# Swapping residues in a minibinder against a Rhizobium HEPN domain protein

The target was an Apea-like HEPN domain-containing protein from Rhizobium.

Target sequence: MTRDDAVDAILDATIGLEVLLGDQENQALSYKLRLRAGALARLSGTRKPADVVASVKKIYEVRSAIVHGLKTKKPKKRLLEPEAEPFAAERAAAADMLRFAIDLLLEHPVYLDPLKIDADLLIEPAVPEGQGG

Starting binder: MSKKEKKKLKNILLGLIRLVFPKGSPSRKYLAKRFGFKSVKEFDKELDKALIDFRKEFKELYEEYL

Co-folded model of the target and the binder:
Amino acid sequence: MTRDDAVDAILDATIGLEVLLGDQENQALSYKLRLRAGALARLSGTRKPADVVASVKKIYEVRSAIVHGLKTKKPKKRLLEPEAEPFAAERAAAADMLRFAIDLLLEHPVYLDPLKIDADLLIEPAVPEGQGG
Amino acid sequence: MSKKEKKKLKNILLGLIRLVFPKGSPSRKYLAKRFGFKSVKEFDKELDKALIDFRKEFKELYEEYL
Repeated sequence: MTRDDAVDAILDATIGLEVLLGDQENQALSYKLRLRAGALARLSGTRKPADVVASVKKIYEVRSAIVHGLKTKKPKKRLLEPEAEPFAAERAAAADMLRFAIDLLLEHPVYLDPLKIDADLLIEPAVPEGQGG
Repeated sequence: MSKKEKKKLKNILLGLIRLVFPKGSPSRKYLAKRFGFKSVKEFDKELDKALIDFRKEFKELYEEYL
């Protein structure tokens, strides 16, 4: 995979997450994405919310590093180091996280509105029936 | 959400599906059914078109990064 492919893959995935889980307020976007993805993880029951939160945090840190490097025109060696892409695992994790989010939002289309995620799943969750634990 | 925003988000979802769900995968077959397409072939064509639209929609962000 070339450098251009790696940049595109990470940008595509992170822009996708921002579009699906972000809102019109860009403040604390990384934090919002983490909480909302964690809420979807809890809703799904298929992933630990804490693992999803940590994954989104790391994905966004990687994207920020790439974007910052491109805008500052940092040495190419830093972006290409090592010849194995320095963010290969994070790029794969970003694509996986985006797939997860897409699956959950298709199953629960009301949450294509991220403020609904906040309201229903974080702020005033419905009283769960039959919730294990 | 407005009707225009829902249509935009659906098209964005299709573009993102094109990016992260491999062609020929079981997930694509499943998603084609969920989006109401008669065939995976028709779905794949719509996904290709949606990815082009996605890249146009966010062209300014991509150009800032390049």

The structures and outcomes below were all computed with a structural model, so they are plausible but unmeasured.

## Mutant 1: L19R/F21S

The binder's L19, in helix 1, lay against target D12, and its loop residue F21 rested on target R99 and I102. With L19R/F21S, predicted binding was sharply reduced, and the starting sequence remained the working design. The model could not place this mutant reliably. Arginine might have paired with the aspartate, but losing two hydrophobic side chains probably outweighed any attraction.

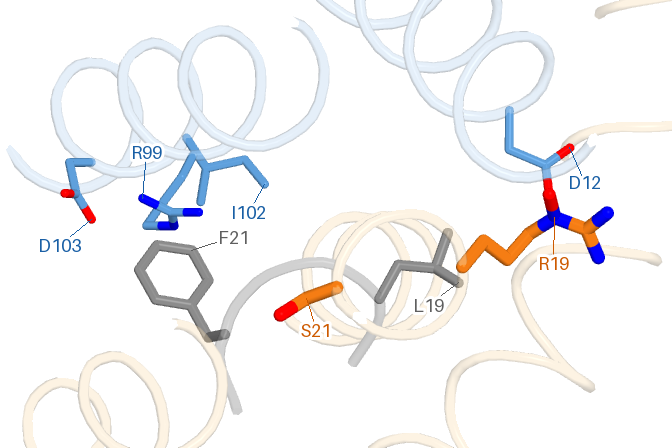
L19R/F21S near target D12, R99, I102 and D103, with old side chains gray, new ones orange and target residues blue. Here and below, any dashes link polar atoms that lie close in one sampled model; the description keeps to bonds found in a majority of the models.

## Mutant 2: P26A/Y30R

P26A/Y30R changed two helix 2 residues, neither of which touched the target consistently. Predicted affinity increased, and this became the working design. A26 still had no steady partner, but R30 formed a salt bridge with target D103, while binder I12 and L16 lost their packing against target V19 and L98, respectively. The new charge pair is the likeliest explanation, although removing proline from a helix could also have helped.

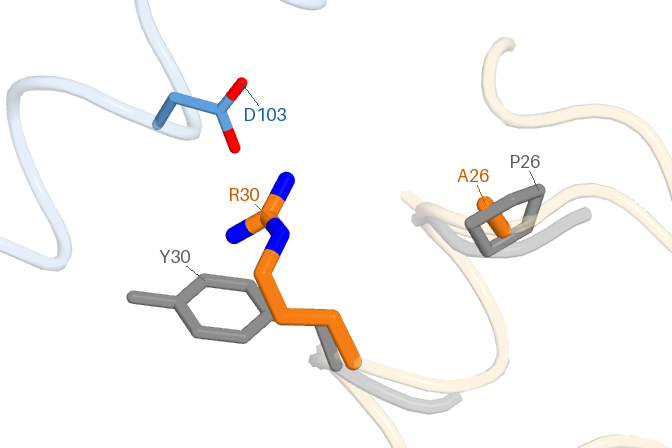
Y30R and P26A, shown with target D103.

## Mutant 3: L13F/L66Q

Before L13F/L66Q, L13 in helix 1 touched target L112, and the binder's terminal L66 touched target L11. Predicted binding improved, so both swaps were carried forward. F13 spread across target L20, I102, L105, L106 and L112, whereas Q66 only grazed target L11. The larger ring plausibly filled this hydrophobic patch better, but the gain cannot be assigned to either swap alone.

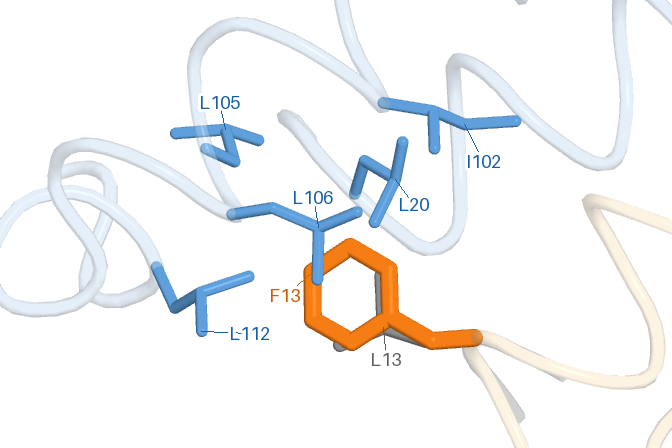
L13F among target L20, I102, L105, L106 and L112.

## Mutant 4: F21E/R30K

F21E/R30K replaced the ring on target R99 and I102 and the arginine paired with target D103. Predicted affinity decreased, and neither swap was kept. E21 made a salt bridge with target R99 but also sat near the negative D103, and K30 found no lasting partner. The new ion pair probably could not make up for the repulsion, the missing ring and the lost arginine bridge.

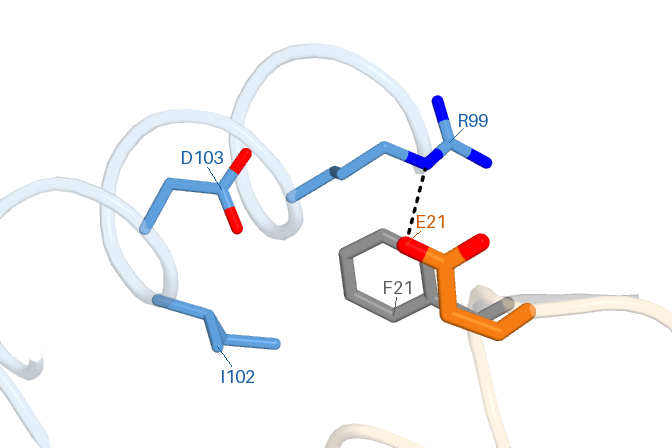
F21E beside target R99, I102 and D103.

## Mutant 5: L16F/R30A

L16 in helix 1 nestled against target G16, L20 and I102, while binder R30 bridged to target D103. L16F/R30A caused a large drop in predicted affinity and was discarded. No dependable binding arrangement emerged. Phenylalanine may have been too bulky so close to the target helix, and alanine could not supply the salt bridge.

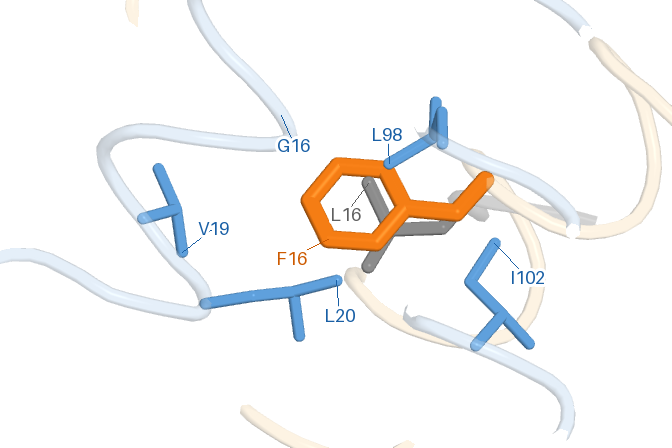
L16F with target G16, V19, L20, L98 and I102.

## Mutant 6: F13L/R55K

F13L/R55K restored leucine at the hydrophobic patch around target L112 and replaced the helix 3 arginine paired with target D12. Predicted binding was essentially unchanged, so the working design stood. K55 preserved the salt bridge. L13 reached only target L112, but binder I17 picked up target I102, perhaps compensating. The ring at position 13 therefore seemed less important than its broad contacts implied.

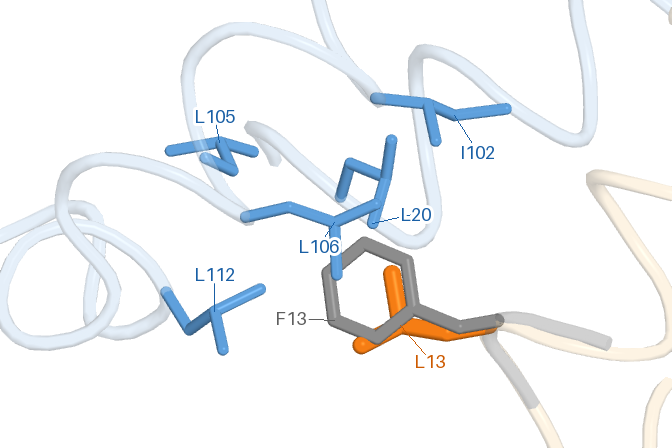
F13L facing target L20, I102, L105, L106 and L112.

## Mutant 7: I12M/F13Y/Y65K

Binder I12 only brushed target V19, F13 covered the hydrophobic patch, and Y65 in helix 3 hydrogen-bonded to target E18 while leaning on target R63. I12M/F13Y/Y65K left predicted affinity about the same and was not adopted. M12 settled against target V19, while Y13 retained target I102, L106 and L112 but lost L20 and L105. K65 paired with target E18, at the price of sitting beside the positive R63. These gains and losses may have cancelled.

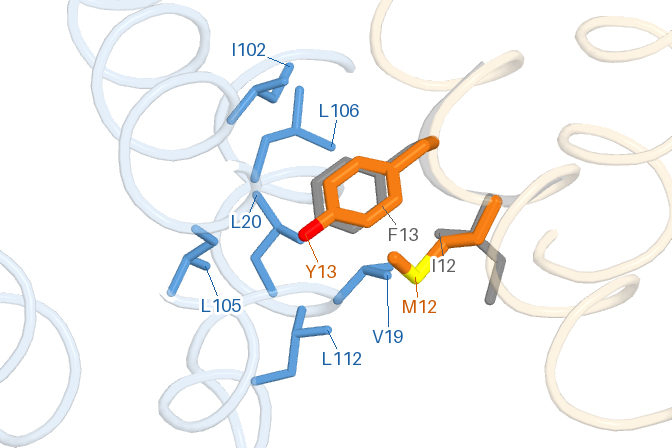
F13Y and I12M with target V19, L20, I102, L105, L106 and L112.

## Mutant 8: V20D/F35I

V20 in helix 1 sat among target A95, L98 and R99, with a backbone hydrogen bond to that arginine. F35 in helix 2 touched target L106. Predicted binding was greatly reduced by V20D/F35I, which was dropped. The binder's position became uncertain. Burying a charge among nonpolar groups is costly, making V20D the main suspect, though F35I may have contributed.

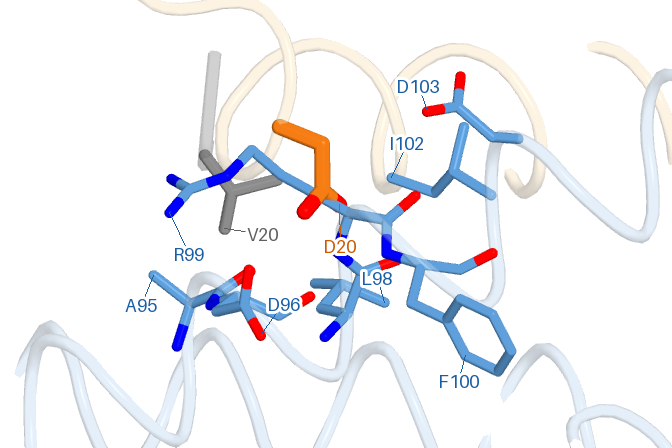
V20D laid onto the earlier design's pose, near target A95, D96, L98 and R99.

## Mutant 9: F13Y/R34W

F13Y/R34W altered the ring in the hydrophobic patch and a helix 2 arginine that lay along target L106 and hydrogen-bonded to its backbone. Predicted affinity fell steeply, and the pair was rejected. Y13 kept the patch contacts and added its own bond to the backbone of target L106, while W34 touched that leucine without bonding. Since F13Y had been tolerated in mutant 7, replacing the arginine looked the more likely cause.

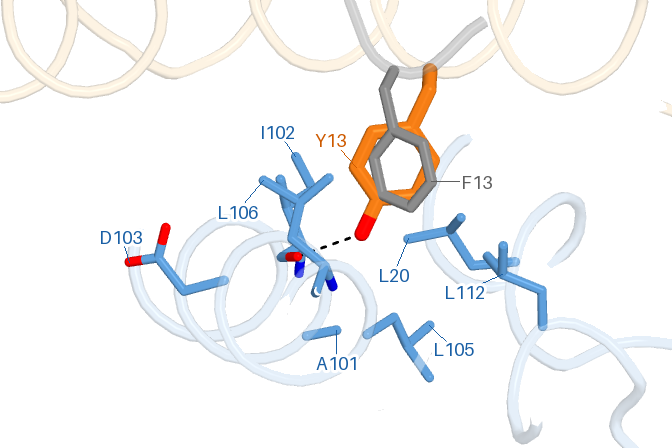
F13Y surrounded by target L20, I102, L105, L106 and L112.

## Mutant 10: V20W/F54Y/Y62R

Binder V20 occupied the site formed by target A95, L98 and R99. In helix 3, F54 touched target I15 and V19, and Y62 touched target I15 and hydrogen-bonded to target D12. V20W/F54Y/Y62R strongly reduced predicted binding and was set aside. The model gave no trustworthy complex to inspect. Tryptophan may have overfilled the valine's site, but its effect was not separated from the others.

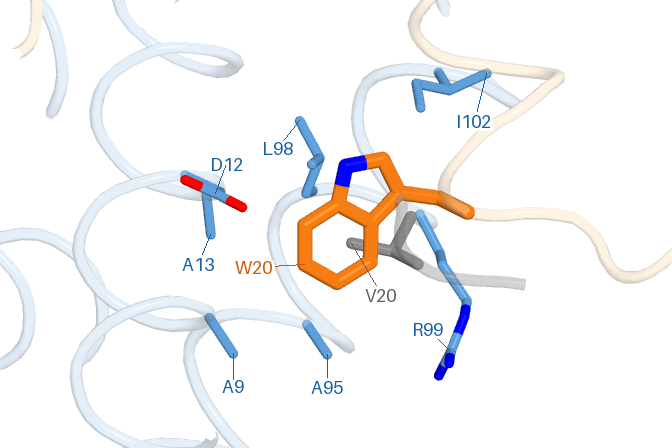
V20W with target A9, D12, A13, A95, L98, R99 and I102.

## Mutant 11: L16M/L19M/Y62L

L16M/L19M/Y62L changed the leucine against target G16, L20 and I102, the leucine beside target D12, and the tyrosine bonded to that aspartate. Predicted affinity decreased, leaving the working design in place. M16 traded target I102 for L98, and M19 stayed by target D12. L62 merely skimmed target L11, giving up the hydrogen bond and the contact with target I15, which may explain the decline.

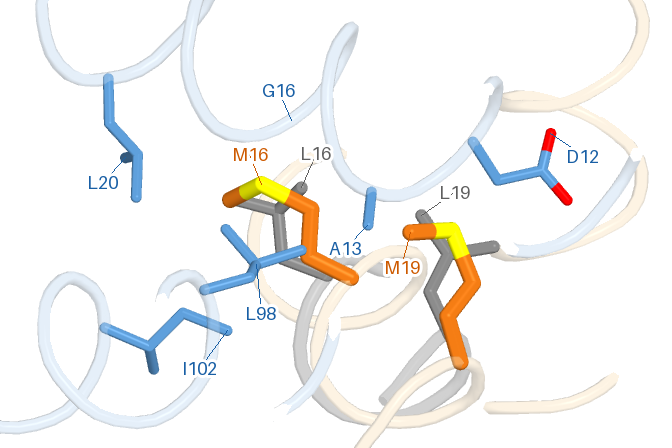
L16M and L19M near target D12, G16, L20, L98 and I102.

## Mutant 12: I12Y/R34W

Binder I12 scarcely reached target V19, and R34 held the backbone of target L106. After I12Y/R34W, predicted binding was much weaker, and neither swap survived. Y12 made fuller contact with target V19, but W34 again lacked the hydrogen bond, and binder L16 and Y65 lost target I102 and R63, respectively. Two large losses sharing R34W suggested that a bulky ring was a poor substitute for this flexible, charged donor.

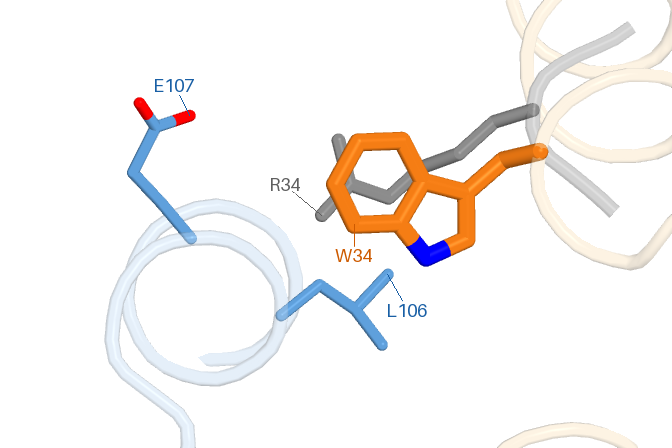
R34W next to target L106 and E107.

## Mutant 13: L16S/F21I

L16S/F21I replaced the leucine facing target G16, L20 and I102 and the ring over target R99 and I102. The decrease in predicted affinity was large, and the mutant was abandoned. It had no well-defined placement on the target. Small, polar serine probably left a hydrophobic surface uncovered, and isoleucine may not have matched the ring's reach.

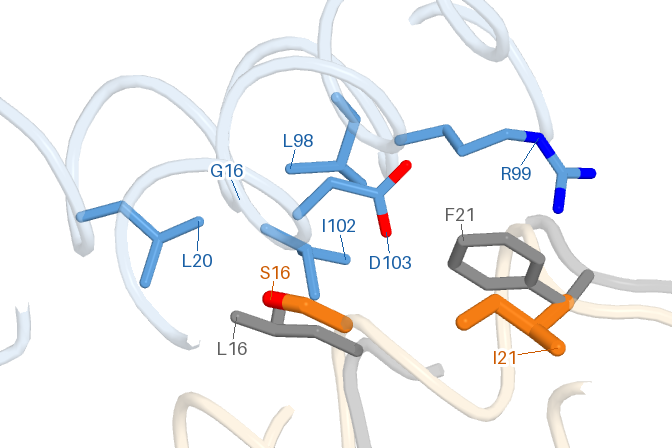
L16S/F21I with target G16, L20, L98, R99 and I102.

## Mutant 14: F13L/F21Y

Binder F13 spanned the hydrophobic patch, and F21 covered target R99 and I102. F13L/F21Y reduced predicted binding and was not retained. L13 touched only target L112. Y21 kept the ring's contacts and hydrogen-bonded to target D103 and the backbone of target R99, but binder R30 lost its salt bridge. As F13L had been tolerated in mutant 6, a reasonable inference is that the new hydroxyl competed with R30 for the aspartate.

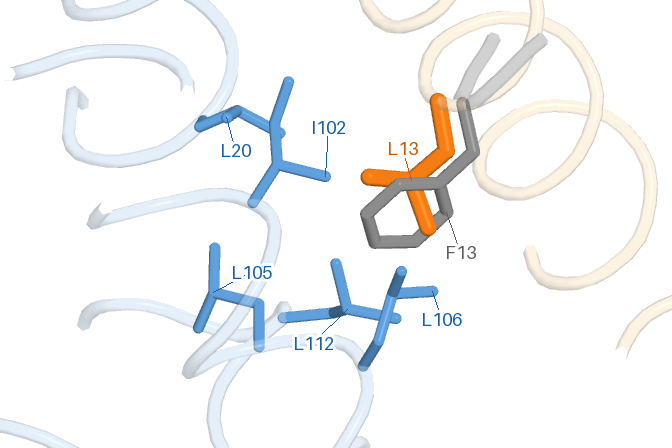
F13L set against target L20, I102, L105, L106 and L112.

## Mutant 15: F13Y/L61I

F13Y/L61I added a hydroxyl to the ring in the hydrophobic patch and reshaped a helix 3 residue resting on target I15. Predicted affinity dropped sharply, so the working design was kept. Y13 lost target L105 but bonded to the backbone of target I102. I61 still touched target I15, while binder F54 lost target V19. These modest shifts do not explain so large a loss.

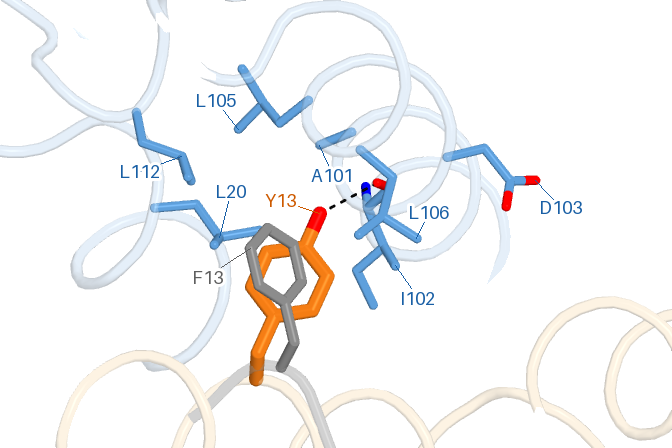
F13Y alongside target L20, I102, L105, L106 and L112.

## Mutant 16: R30H/F54I

Binder R30 paired with target D103, and F54 lay across target I15 and V19. Predicted binding was reduced with R30H/F54I, which went no further. Neither new residue kept a consistent contact with the target. Histidine is shorter than arginine and mostly uncharged, and isoleucine reaches less far than phenylalanine, so either swap could have been responsible.

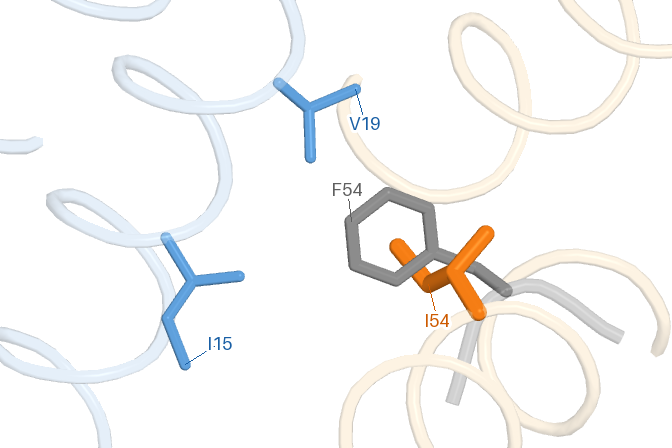
F54I opposite target I15 and V19.

## Mutant 17: F13L/Y62R

F13L/Y62R removed the ring from the hydrophobic patch and replaced the tyrosine that engaged target D12 and I15. Predicted affinity held roughly level, and the working design stayed as it was. L13 touched target L20 and L112, and R62 formed a salt bridge with target D12. Unlike leucine in mutant 11, arginine preserved a polar link to the aspartate, possibly explaining its tolerance here.

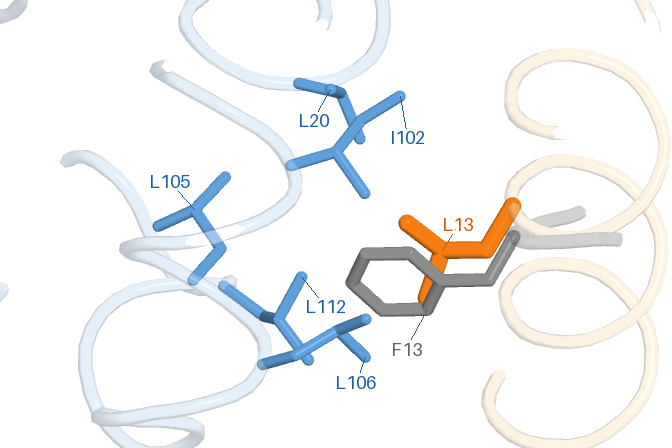
F13L in front of target L20, I102, L105, L106 and L112.

## Mutant 18: L16M/R55K/E64Q

Binder L16 contacted target G16, L20 and I102, R55 paired with target D12, and E64 in helix 3 had no regular target partner. L16M/R55K/E64Q improved predicted binding and became the working design. M16 kept the same neighbors, K55 only brushed target D12, and Q64 stayed off the interface, while binder Y65 gained target V67. The contacts offer no clear cause, though a better fit from flexible methionine or the removal of a negative charge might have helped.

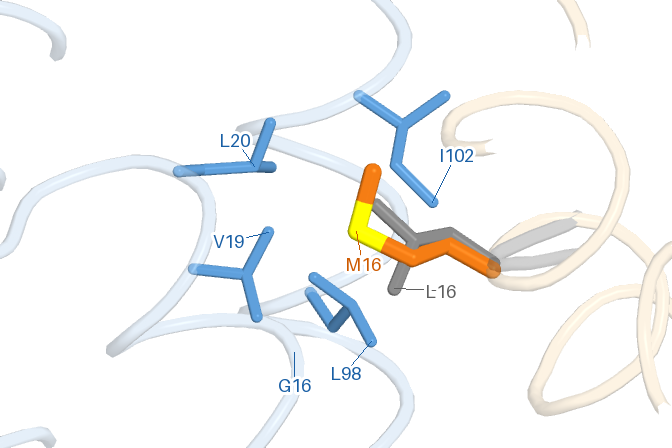
L16M amid target G16, V19, L20, L98 and I102.

## Mutant 19: L9P/L19I/Y62R

L9 in helix 1 touched target L112, while binder L19 and Y62 both met target D12. L9P/L19I/Y62R greatly decreased predicted affinity and was discarded. P9 lost its target contact, I19 stayed against target D12, and R62 bridged to that aspartate. Given the tolerance of Y62R in mutant 17, proline disrupting helix 1 is a likely cause, although L19I cannot be excluded.

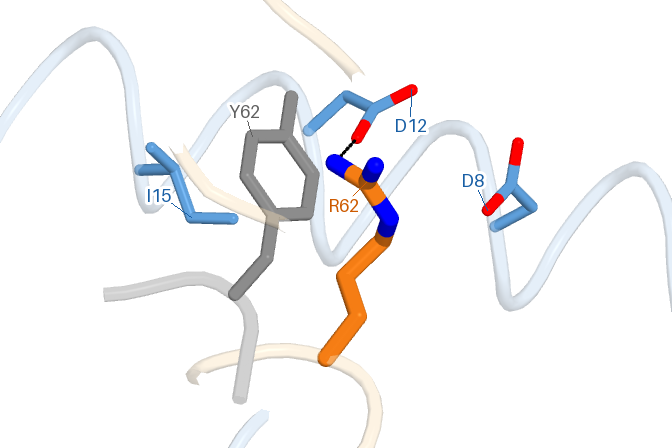
Y62R near target D8, D12 and I15.

## The final design and what the target wants

The best design was mutant 18, which carried L13F/L16M/P26A/Y30R/R55K/E64Q/L66Q. Its predicted binding was greatly improved over the start, and its interface was modelled with confidence.

Final binder: MSKKEKKKLKNIFLGMIRLVFPKGSASRKRLAKRFGFKSVKEFDKELDKALIDFKKEFKELYEQYQ

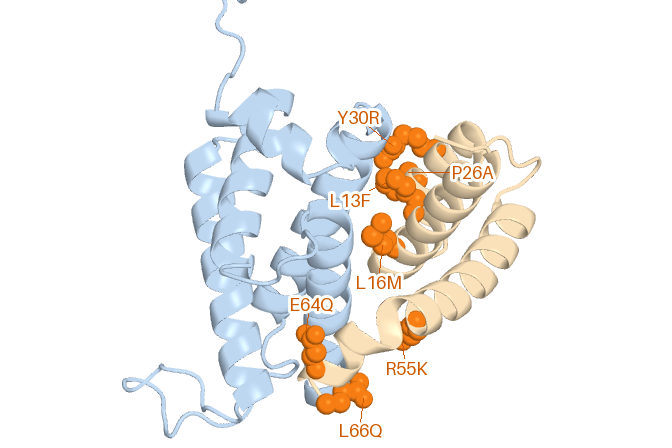
The whole final complex, with the target pale blue, the binder pale orange and side chains that differ from the start as orange spheres.

The predictions favor a hydrophobic center built from helix 1 and the following loop: methionine or leucine at binder position 16 against target G16 and L20, leucine at 19, compact valine at 20 beside target A95 and L98, and phenylalanine at 21 over target R99 and I102. Position 13 accepted phenylalanine or leucine, while tyrosine gave mixed results. On helix 3, binder F54, F58 and L61 covered target I15 and V19.

Around this center, they favor arginine at binder position 30 for target D103, arginine at 34 for the backbone of target L106 and, in the final model, a salt bridge with target E107, and a donor such as tyrosine at 62 for target D12.

They argue against charge or bulk at binder position 20, serine or phenylalanine at 16, polar replacements at 21, tryptophan at 34 and proline within helix 1. Every mutant combined swaps, so these preferences remain inferences. New hydrogen bonds and salt bridges often appeared in mutants with lower predicted affinity, so each should be weighed against the contacts lost with it.